Mutations in an antibody Fv against a Mesorhizobium DUF982 domain-containing protein

Target, the DUF982 protein (residues unprefixed): MTDRKSFDSPVKLQVGGDKTLRTVKSVEGACEVLIDWPHARRGPFYQSAREVVEAAIAGTATPQQAREAFAALAAHAGVIVDE

Starting Fv (heavy chain H:, light chain L:, each numbered sequentially): VH: EVQLVQSGPELKKPGASVKVSCKASGYTFTTGIINWVRQAPGQGLEWMGWILVRLSTTTYADDFKGRFVFSLDTSVSTAYLQISSLKAEDTAVYYCERMGSSDNWGQGTLVTVSS VL: DIQVTQSPSSLSASVGDRVTITCITSTDVGGLFNWYQQKPGKVPKLLISGATRLRPGVPSRFSGSGSGTDFTLTISSLQPEDVATYYCLQLGGYLFTFGQGTKVEIK

Modelled complex:
């Protein structure tokens, strides 16, 4: 079984035009959301999230570090769902 | 608890240089962006630019290209703002801000430039 | 560069009044937009992120609305402790831009 590098707690967000609820529990899950992130909104928070998530996949950052960077992106994009 | 602690106030003459420090604690320093924000006395907030800590990648607002340099020392979790060839109009409070899962501001550093 | 126009530059209102502050960006920034409060002598504080998301610990009388280019901060019932200067920030590009600020005072 592939190790998904689990988050200590999930990041919940509403993405897409229909605001579908996504519950992201792992580094790989965060990577999936980042692949579909709108190109027009790929500013410094996106770049930070992408770099830390990629580092976590490579084993040079922890899953919790990736969670922090990803949650920051979702929070500032206004798509994060509380707790 | 996330904290950003900045260096103390500076009094400088025109033409000098200053280096403001911003020491971070309570989070993994390499997981975020540090913004620098200027506020001249009685004036509004000016965004100066950001540094992406993990890669040391910088972006500067147009008015801050040249004399203003952001840097890091990750071994001590510290961001720096250096201002060279100081002018009287550089007199301001300079803030560092961490934009992460929470929003955290340093206390500000007053830089005063006068003869 | 994305320009931000914030209005009004100042206002004076009575306790209990509804206060509205507006920011308009030159380019569509979607929901990449924040509101900050700076009380006299204090550091700025993030009130609203993502245009509409109230930050933890911020009173529910504060709300944000808008998407794209037109954004509004509303205080539904102004309180004495809300005396501050309010700033918006667009985060839509590589360069961020603050509005010029709105100073809110009590009559």
């Amino acid at each position: 079984m592939t190790d998904r590098k689990s988050f200590d707690s999930p990041v919940k967000l509403q993405v897409g035009g229909d605001k579908t609820l996504r519950t992201v529990k792992s580094v790989e899950g965060a990577c999936e959301v980042l692949i579909d992130w709108p190109h027009a909104r790929r500013g410094p928070f996106y770049q930070s999230a992408r770099e830390v998530v990629e580092a976590a996949i490579a084993g040079t950052a922890t899953p919790q570090q990736a969670r922090e960077a990803f949650a920051a992106l979702a929070a500032h994009a206004g798509v994060i769902v509380d707790e | 608890e996330v904290q950003l602690v900045q260096s103390g106030p500076e009094l400088k003459k025109p033409g000098a240089s200053v280096k403001v420090s911003c020491k971070a604690s309570g989070y993994t320093f390499t997981t975020g962006i540090i913004n620098w924000v200027r506020q001249a006395p009685g004036q509004g907030l000016e965004w100066m630019g950001w540094i992406l800590v993990r890669l040391s990648t910088t972006t500067y607002a147009d008015d801050f290209k040249g004399r203003f340099v952001f840097s890091l020392d990750t071994s001590v979790s510290t961001a720096y703002l250096q201002i060279s060839s100081l002018k009287a109009e550089d007199t301001a409070v300079y803030y560092c801000e961490r934009m992460g899962s929470s929003d955290n501001w340093g206390q500000g550093t007053l830089v005063t430039v006068s003869s | 560069d994305i320009q931000v126009t914030q209005s009004p530059s100042s206002l004076s209102a009575s306790v209990g009044d509804r206060v509205t502050i507006t920011c308009i960006t030159s380019t569509d920034v979607g929901g990449l937009f924040n509101w900050y409060q700076q009380k006299p002598g204090k550091v700025p504080k993030l009130l609203i992120s993502g245009a509409t998301r109230l930050r933890p610990g911020v009173p529910s009388r504060f709300s944000g609305s808008g998407s794209g280019t037109d954004f509004t901060l509303t205080i539904s019932s102004l309180q004495p402790e809300d005396v501050a200067t309010y700033y918006c920030l667009q985060l839509g590009g590589y360069l961020f831009t603050f509005g010029q600020g709105t100073k809110v005072e009590i009559k």

All structures are modelled, and every binding effect is a prediction drawn from them rather than a measurement.

1. It seems from modelling that L:L32P, L:N34L and L:G92N, placed in the starting design, are unfavorable to binding. Originally, L:L32 rests against target R41 and A77, L:N34 hydrogen-bonds to H76, and L:G92 grazes A40. The variant cannot be placed reliably, though leucine's inability to make that side-chain hydrogen bond may contribute. The starting design remains the reference, the best so far, on which each variant is built.

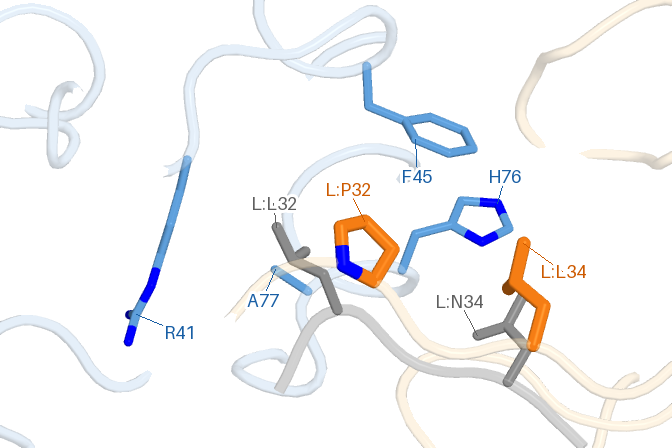
L:L32P and L:N34L near R41, F45, H76 and A77, with old side chains gray, new ones orange and target residues blue. These views use one predicted model apiece and draw its polar contacts as dashes; a bond that most other predictions lack is treated as absent in the text.

2. After L:L32M, the binder is predicted to bind tighter. Methionine keeps leucine's contacts with R41 and A77 and adds H76, while L:L91 now meets F45. The longer, more flexible nonpolar chain probably fits this patch better. This variant becomes the reference.

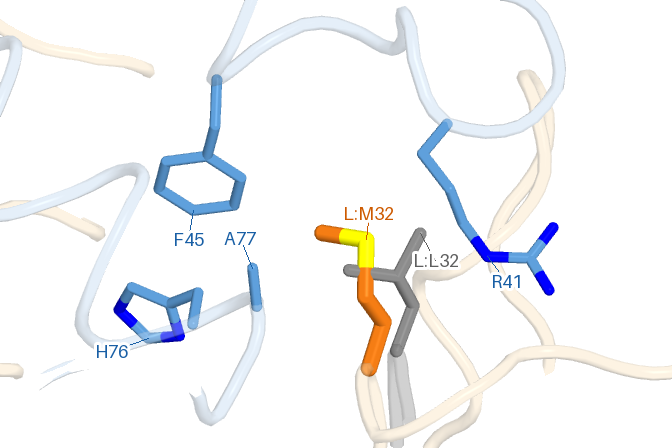
L:L32M beside target R41, F45, H76 and A77.

3. Assuming the binder acquires H:R54Y and L:G93D, the complex is expected to be more stable. H:R54 lies against E51, whereas tyrosine covers V52 and A55, a nonpolar helical surface that plausibly suits its ring. L:93 only brushes P44 in either form, and H:T30 gains a hydrogen bond to Q65. Neither mutation is tested alone; both are carried forward.

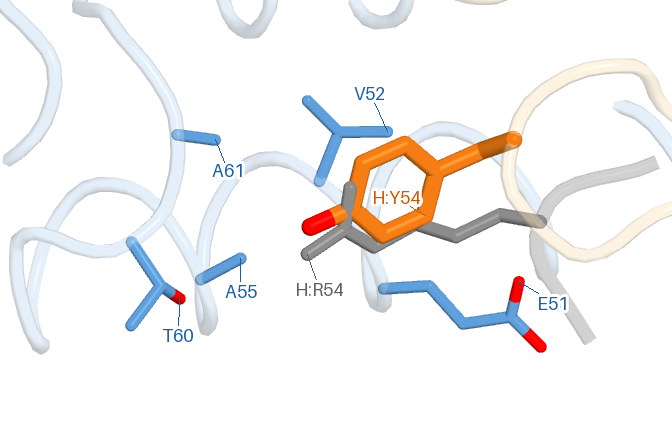
H:R54Y beside target E51, V52, A55, T60 and A61.

4. Variant H:M99E with L:R53Q is predicted to be strongly affinity-lowering. H:M99 lies against F45 and H76; glutamate still meets F45 and hydrogen-bonds to H76, but may pay for burying a charge. Glutamine at L:53 preserves the contacts with G78 and I80 but forfeits the salt bridge to D82. The reference stands.

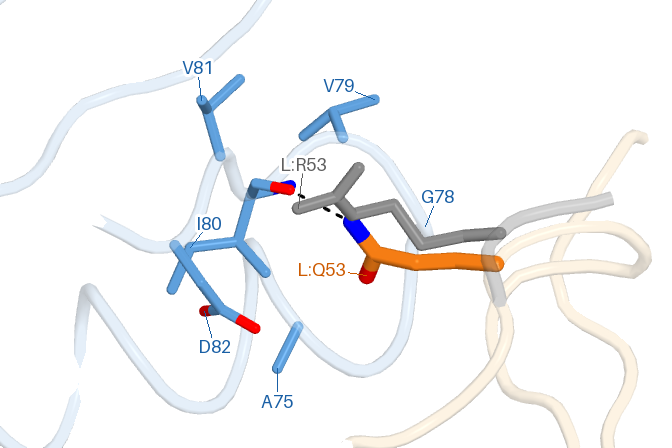
L:R53Q beside target G78, I80 and D82.

5. H:G32Q with L:F96R yields a binder predicted to grip the target far less firmly than the reference. Beforehand, H:G32 skims S48 and L:F96 sits against P44. No dependable arrangement emerges for the variant, so crowding at H:32 and a misplaced charge beside P44 are only possibilities. Both mutations are dropped.

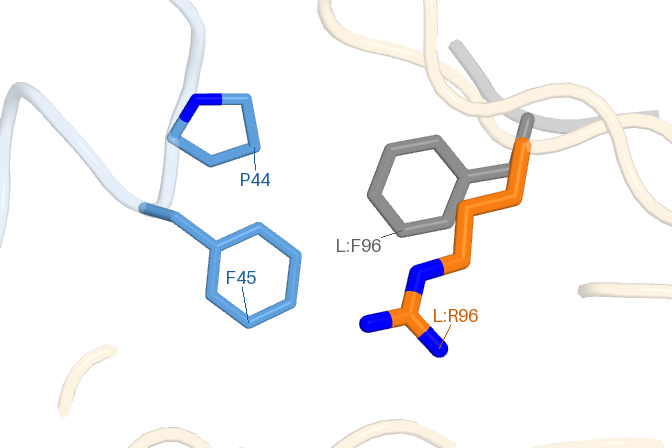
L:F96R near target P44 and F45, with the variant laid onto the reference pose.

6. In the model, L:N34Q, L:Y94W and L:F96V together seem inconsequential for binding. L:34 stays at the edge of H76, tryptophan exchanges tyrosine's contacts with G43 and P44 for Q47, and valine still reaches P44. New hydrogen bonds, H:Y54 to the T60 backbone and H:T57 to E51, may offset any loss. The reference is unchanged.

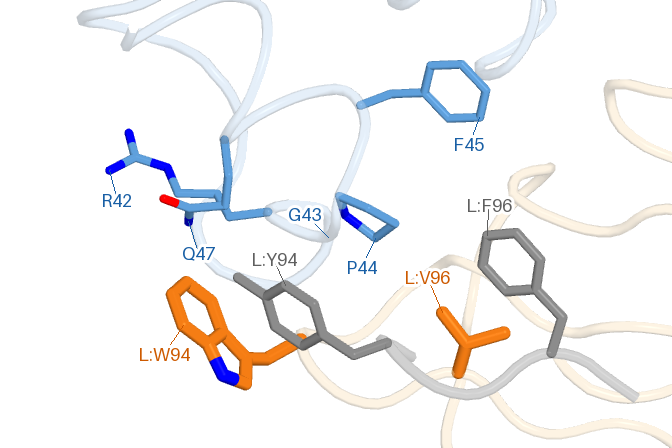
L:Y94W and L:F96V beside target G43, P44, F45 and Q47.

7. After H:T57E and H:D103I, the binder is expected to bind tighter. Both positions begin with only marginal contact. H:E57 now hydrogen-bonds to Q47, despite approaching the like-charged E51, and H:I103 settles against H76. These gains presumably outweigh the repulsion, and both mutations enter the reference.

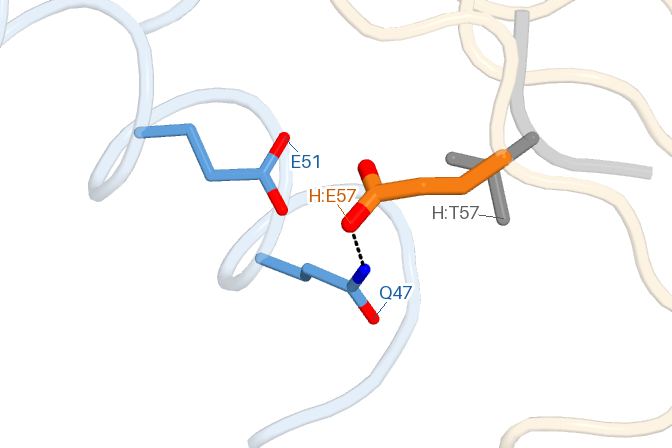
H:T57E beside target Q47 and E51.

8. With H:M99I and L:F96L, the modelled complex is much less stable. Isoleucine keeps methionine's contact with F45 but not H76, while leucine, like phenylalanine, meets P44. L:L91 also loses H76 and L:Y94 loses P44, suggesting that the neighboring packing loosens. Neither mutation is kept.

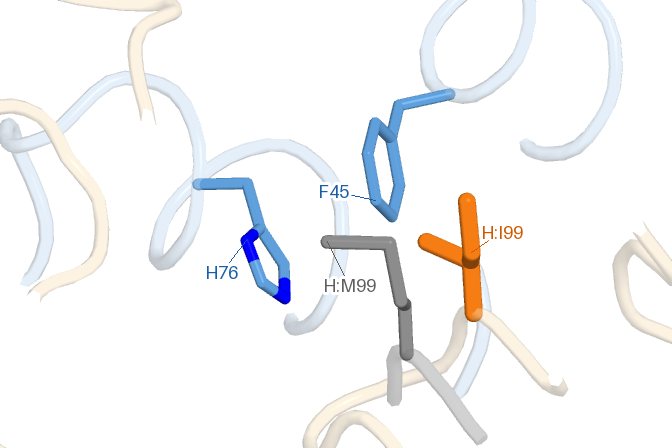
H:M99I beside target F45 and H76.

9. Variant H:M99I, L:F33L and L:F96L is computed to be strongly affinity-lowering. H:I99 retains F45 and H76, L:L96 retains P44, and L:33 has no lasting target contact in either form. The cost may lie with their neighbors: the H:G100 backbone loses its hydrogen bond to H76, and L:Y94 leaves P44. The reference stands.

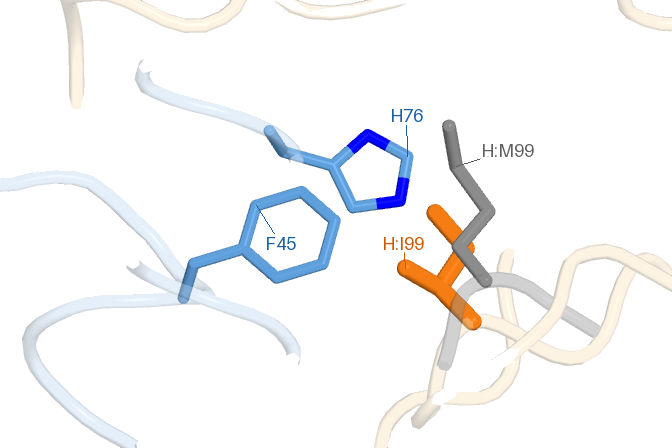
H:M99I with target F45 and H76.

10. H:L52V with L:D28Q yields a binder predicted to hold the target less firmly. Leucine fits against Q47 and S48, whereas the shorter valine only grazes P44 and S48. Neutral glutamine gives up the salt bridge from L:D28 to R41. Either loss could explain the result, and the variant is discarded.

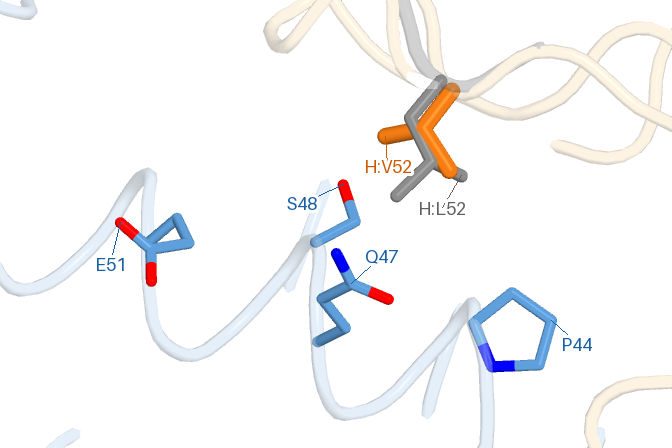
H:L52V beside target P44, Q47, S48 and E51.

11. Modelled in the reference, H:W50R and L:N34D appear unfavorable to binding. Arginine takes over tryptophan's contact with P44, and aspartate turns a faint contact with H76 into a hydrogen bond, but L:L91 loses F45. That bond may not repay the removal of an aromatic face from the target proline. Both mutations are dropped.

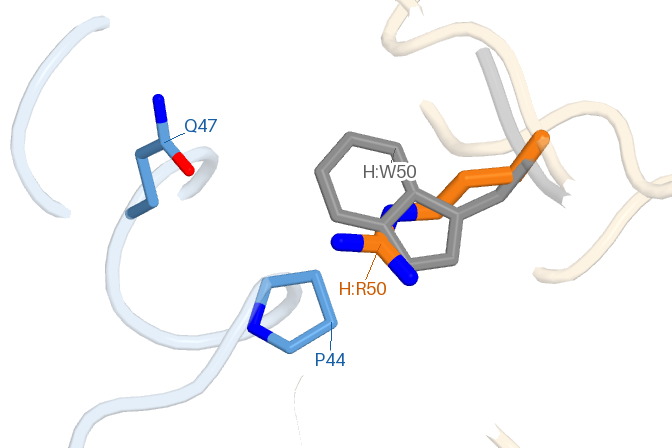
H:W50R beside target P44 and Q47.

12. After H:M99I alone, the binder is predicted to bind more loosely. Both side chains contact F45 and H76, so the contacts do not explain the decline. The stiffer, β-branched isoleucine may fit these particular surroundings less well. The reference keeps methionine.

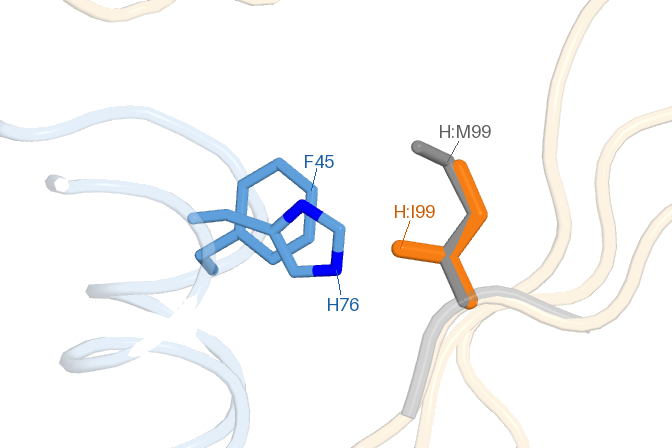
H:M99I near target F45 and H76.

13. Assuming the binder acquires L:D28N, L:G50E and L:Y94S, the complex is expected to be far less stable. Asparagine loses the R41 salt bridge, and serine only brushes P44 where tyrosine covers G43 and P44. Glutamate engages G78 more fully than glycine does, apparently without compensating. The reference is unchanged.

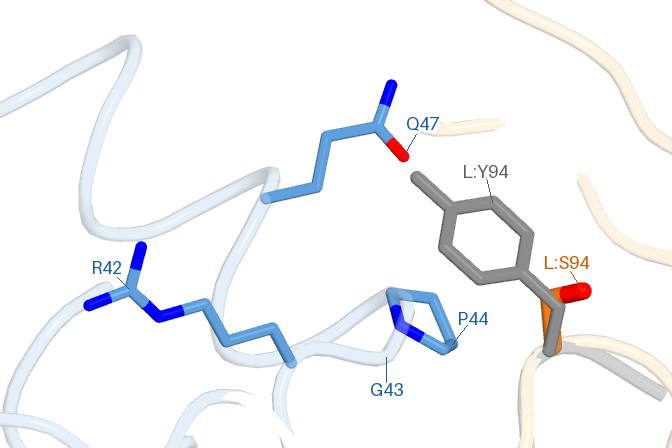
L:Y94S beside target R42, G43, P44 and Q47.

14. Variant H:L52S, H:L55F and L:M32N is predicted to lower affinity sharply. Serine trades leucine's packing against Q47 and S48 for a hydrogen bond to E51. Phenylalanine keeps E51 and adds R50, and asparagine still meets A77. Elsewhere, H:I33 loses F45 and H:Y54 loses A61. Reduced nonpolar packing is a plausible cause, and none of the mutations is kept.

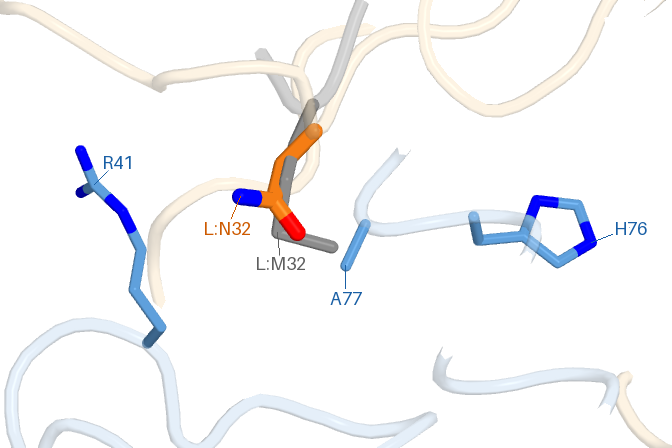
L:M32N beside target R41, H76 and A77.

15. H:M99I, L:L95P and L:F96L yield a binder predicted to grip the target more firmly. H:99 still meets F45 and H76, L:96 still meets P44, and L:95 has no persistent target contact before or after. The binder shifts, however: H:W50 gains F45, H:T31 exchanges V52 for E68, and H:I33 leaves P44. Only L:L95P separates this variant from variant 8, so proline makes the difference in this background, perhaps by reshaping or stiffening CDR-L3. All three mutations are carried forward.

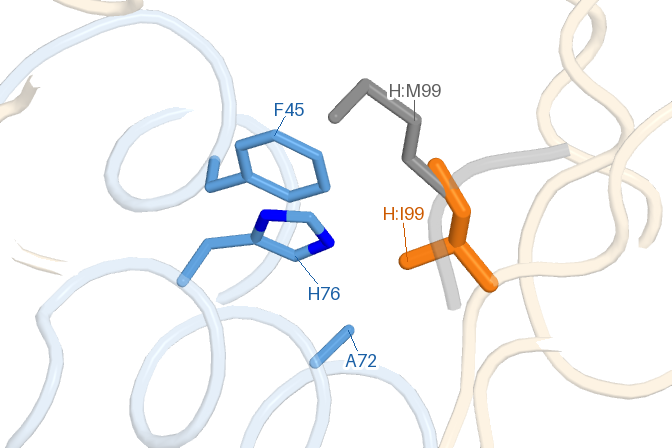
H:M99I beside target F45, A72 and H76.

16. Modelling suggests that H:I103D, L:T52S and L:L91T are favorable to binding. The restored aspartate hydrogen-bonds to H76 in place of isoleucine's packing, and threonine meets F45 where leucine meets H76. L:52 remains without a stable contact, and the L:G31 backbone loses a hydrogen bond to R41. A polar partner may suit H76 in the shifted pose, but no mutation is isolated. This variant becomes the reference.

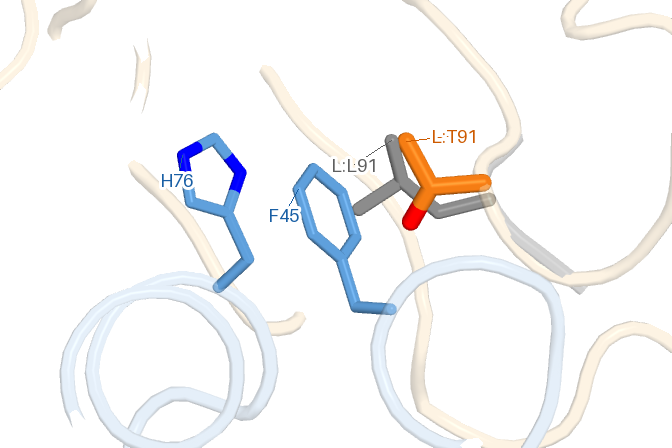
L:L91T beside target F45 and H76.

17. After L:R55T, the binder is expected to bind about as before. Threonine loses arginine's salt bridge to E83. Meanwhile L:R53 trades its hydrogen bond to the I80 backbone for packing against A75 and I80 and a salt bridge to D82, which may compensate. The reference keeps L:R55.

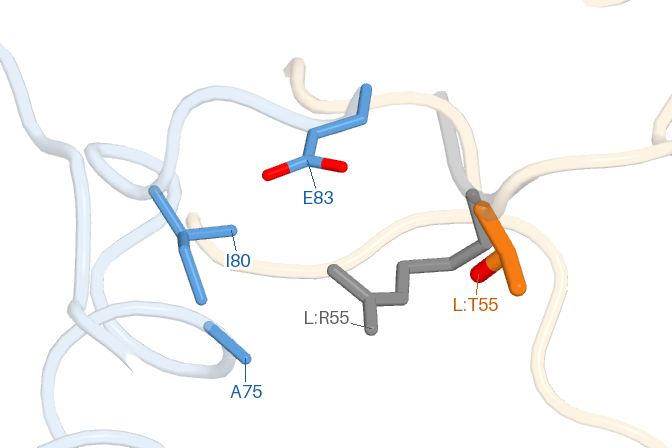
L:R55T beside target A75, I80 and E83.

18. With L:M32D and L:G50W, the complex is predicted to be much less stable. Aspartate keeps R41 and hydrogen-bonds to the G43 backbone, but gives up methionine's contacts with H76 and A77. Tryptophan reaches W37, R41 and A77, yet glycine's backbone hydrogen bond to H76 disappears. Disturbance around H76 may outweigh the new contacts. Neither mutation is kept.

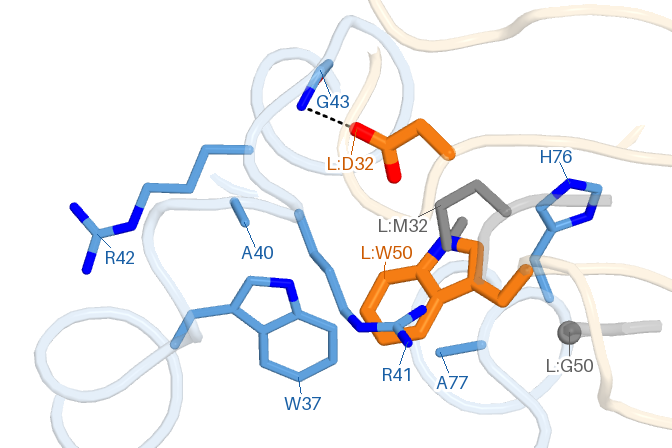
L:M32D and L:G50W beside target W37, R41, G43, H76 and A77.

Variant 16 is the best overall, with a confidently modelled interface and far better predicted binding than the start. It carries H:R54Y, H:T57E, H:M99I, L:L32M, L:T52S, L:L91T, L:G93D, L:L95P and L:F96L.

Final Fv: VH: EVQLVQSGPELKKPGASVKVSCKASGYTFTTGIINWVRQAPGQGLEWMGWILVYLSETTYADDFKGRFVFSLDTSVSTAYLQISSLKAEDTAVYYCERIGSSDNWGQGTLVTVSS VL: DIQVTQSPSSLSASVGDRVTITCITSTDVGGMFNWYQQKPGKVPKLLISGASRLRPGVPSRFSGSGSGTDFTLTISSLQPEDVATYYCLQTGDYPLTFGQGTKVEIK

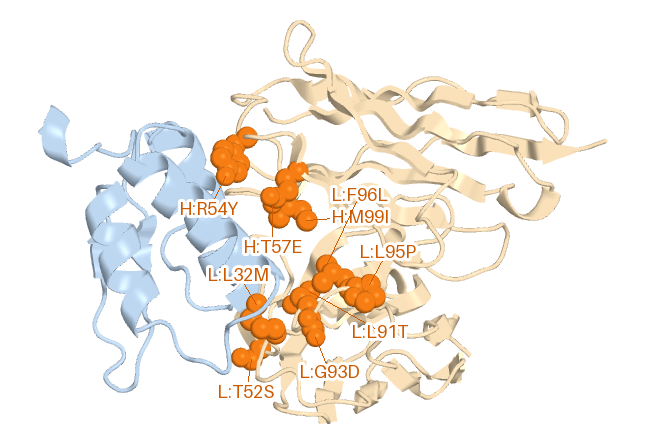
The final complex, with the target pale blue, the binder pale orange and side chains that differ from the start as orange spheres.

The predictions favor largely nonpolar cover for target P44 and F45, supplied by H:I33, H:W50, H:I99, L:Y94 and L:L96. Isoleucine at H:99 and leucine at L:96 are favored only alongside L:P95; otherwise methionine is preferred at H:99. Around H76, they favor a flexible methionine at L:32, with hydrogen bonds from L:N34, H:D103 and the L:G50 backbone. Leucine at H:52 and an aromatic ring at H:54 suit the surface around V52. H:R98 and H:S101 engage E68, and a basic CDR-L2 complements D82 and E83, although L:R55 appears dispensable.

The predictions disfavor charge at H:50, H:99 or L:96, short polar residues at L:32, smaller side chains at H:52 or L:94, bulk at L:50, and neutralizing L:D28 or L:R53. These cautions come from combined mutations, so each is an inference about its individual position.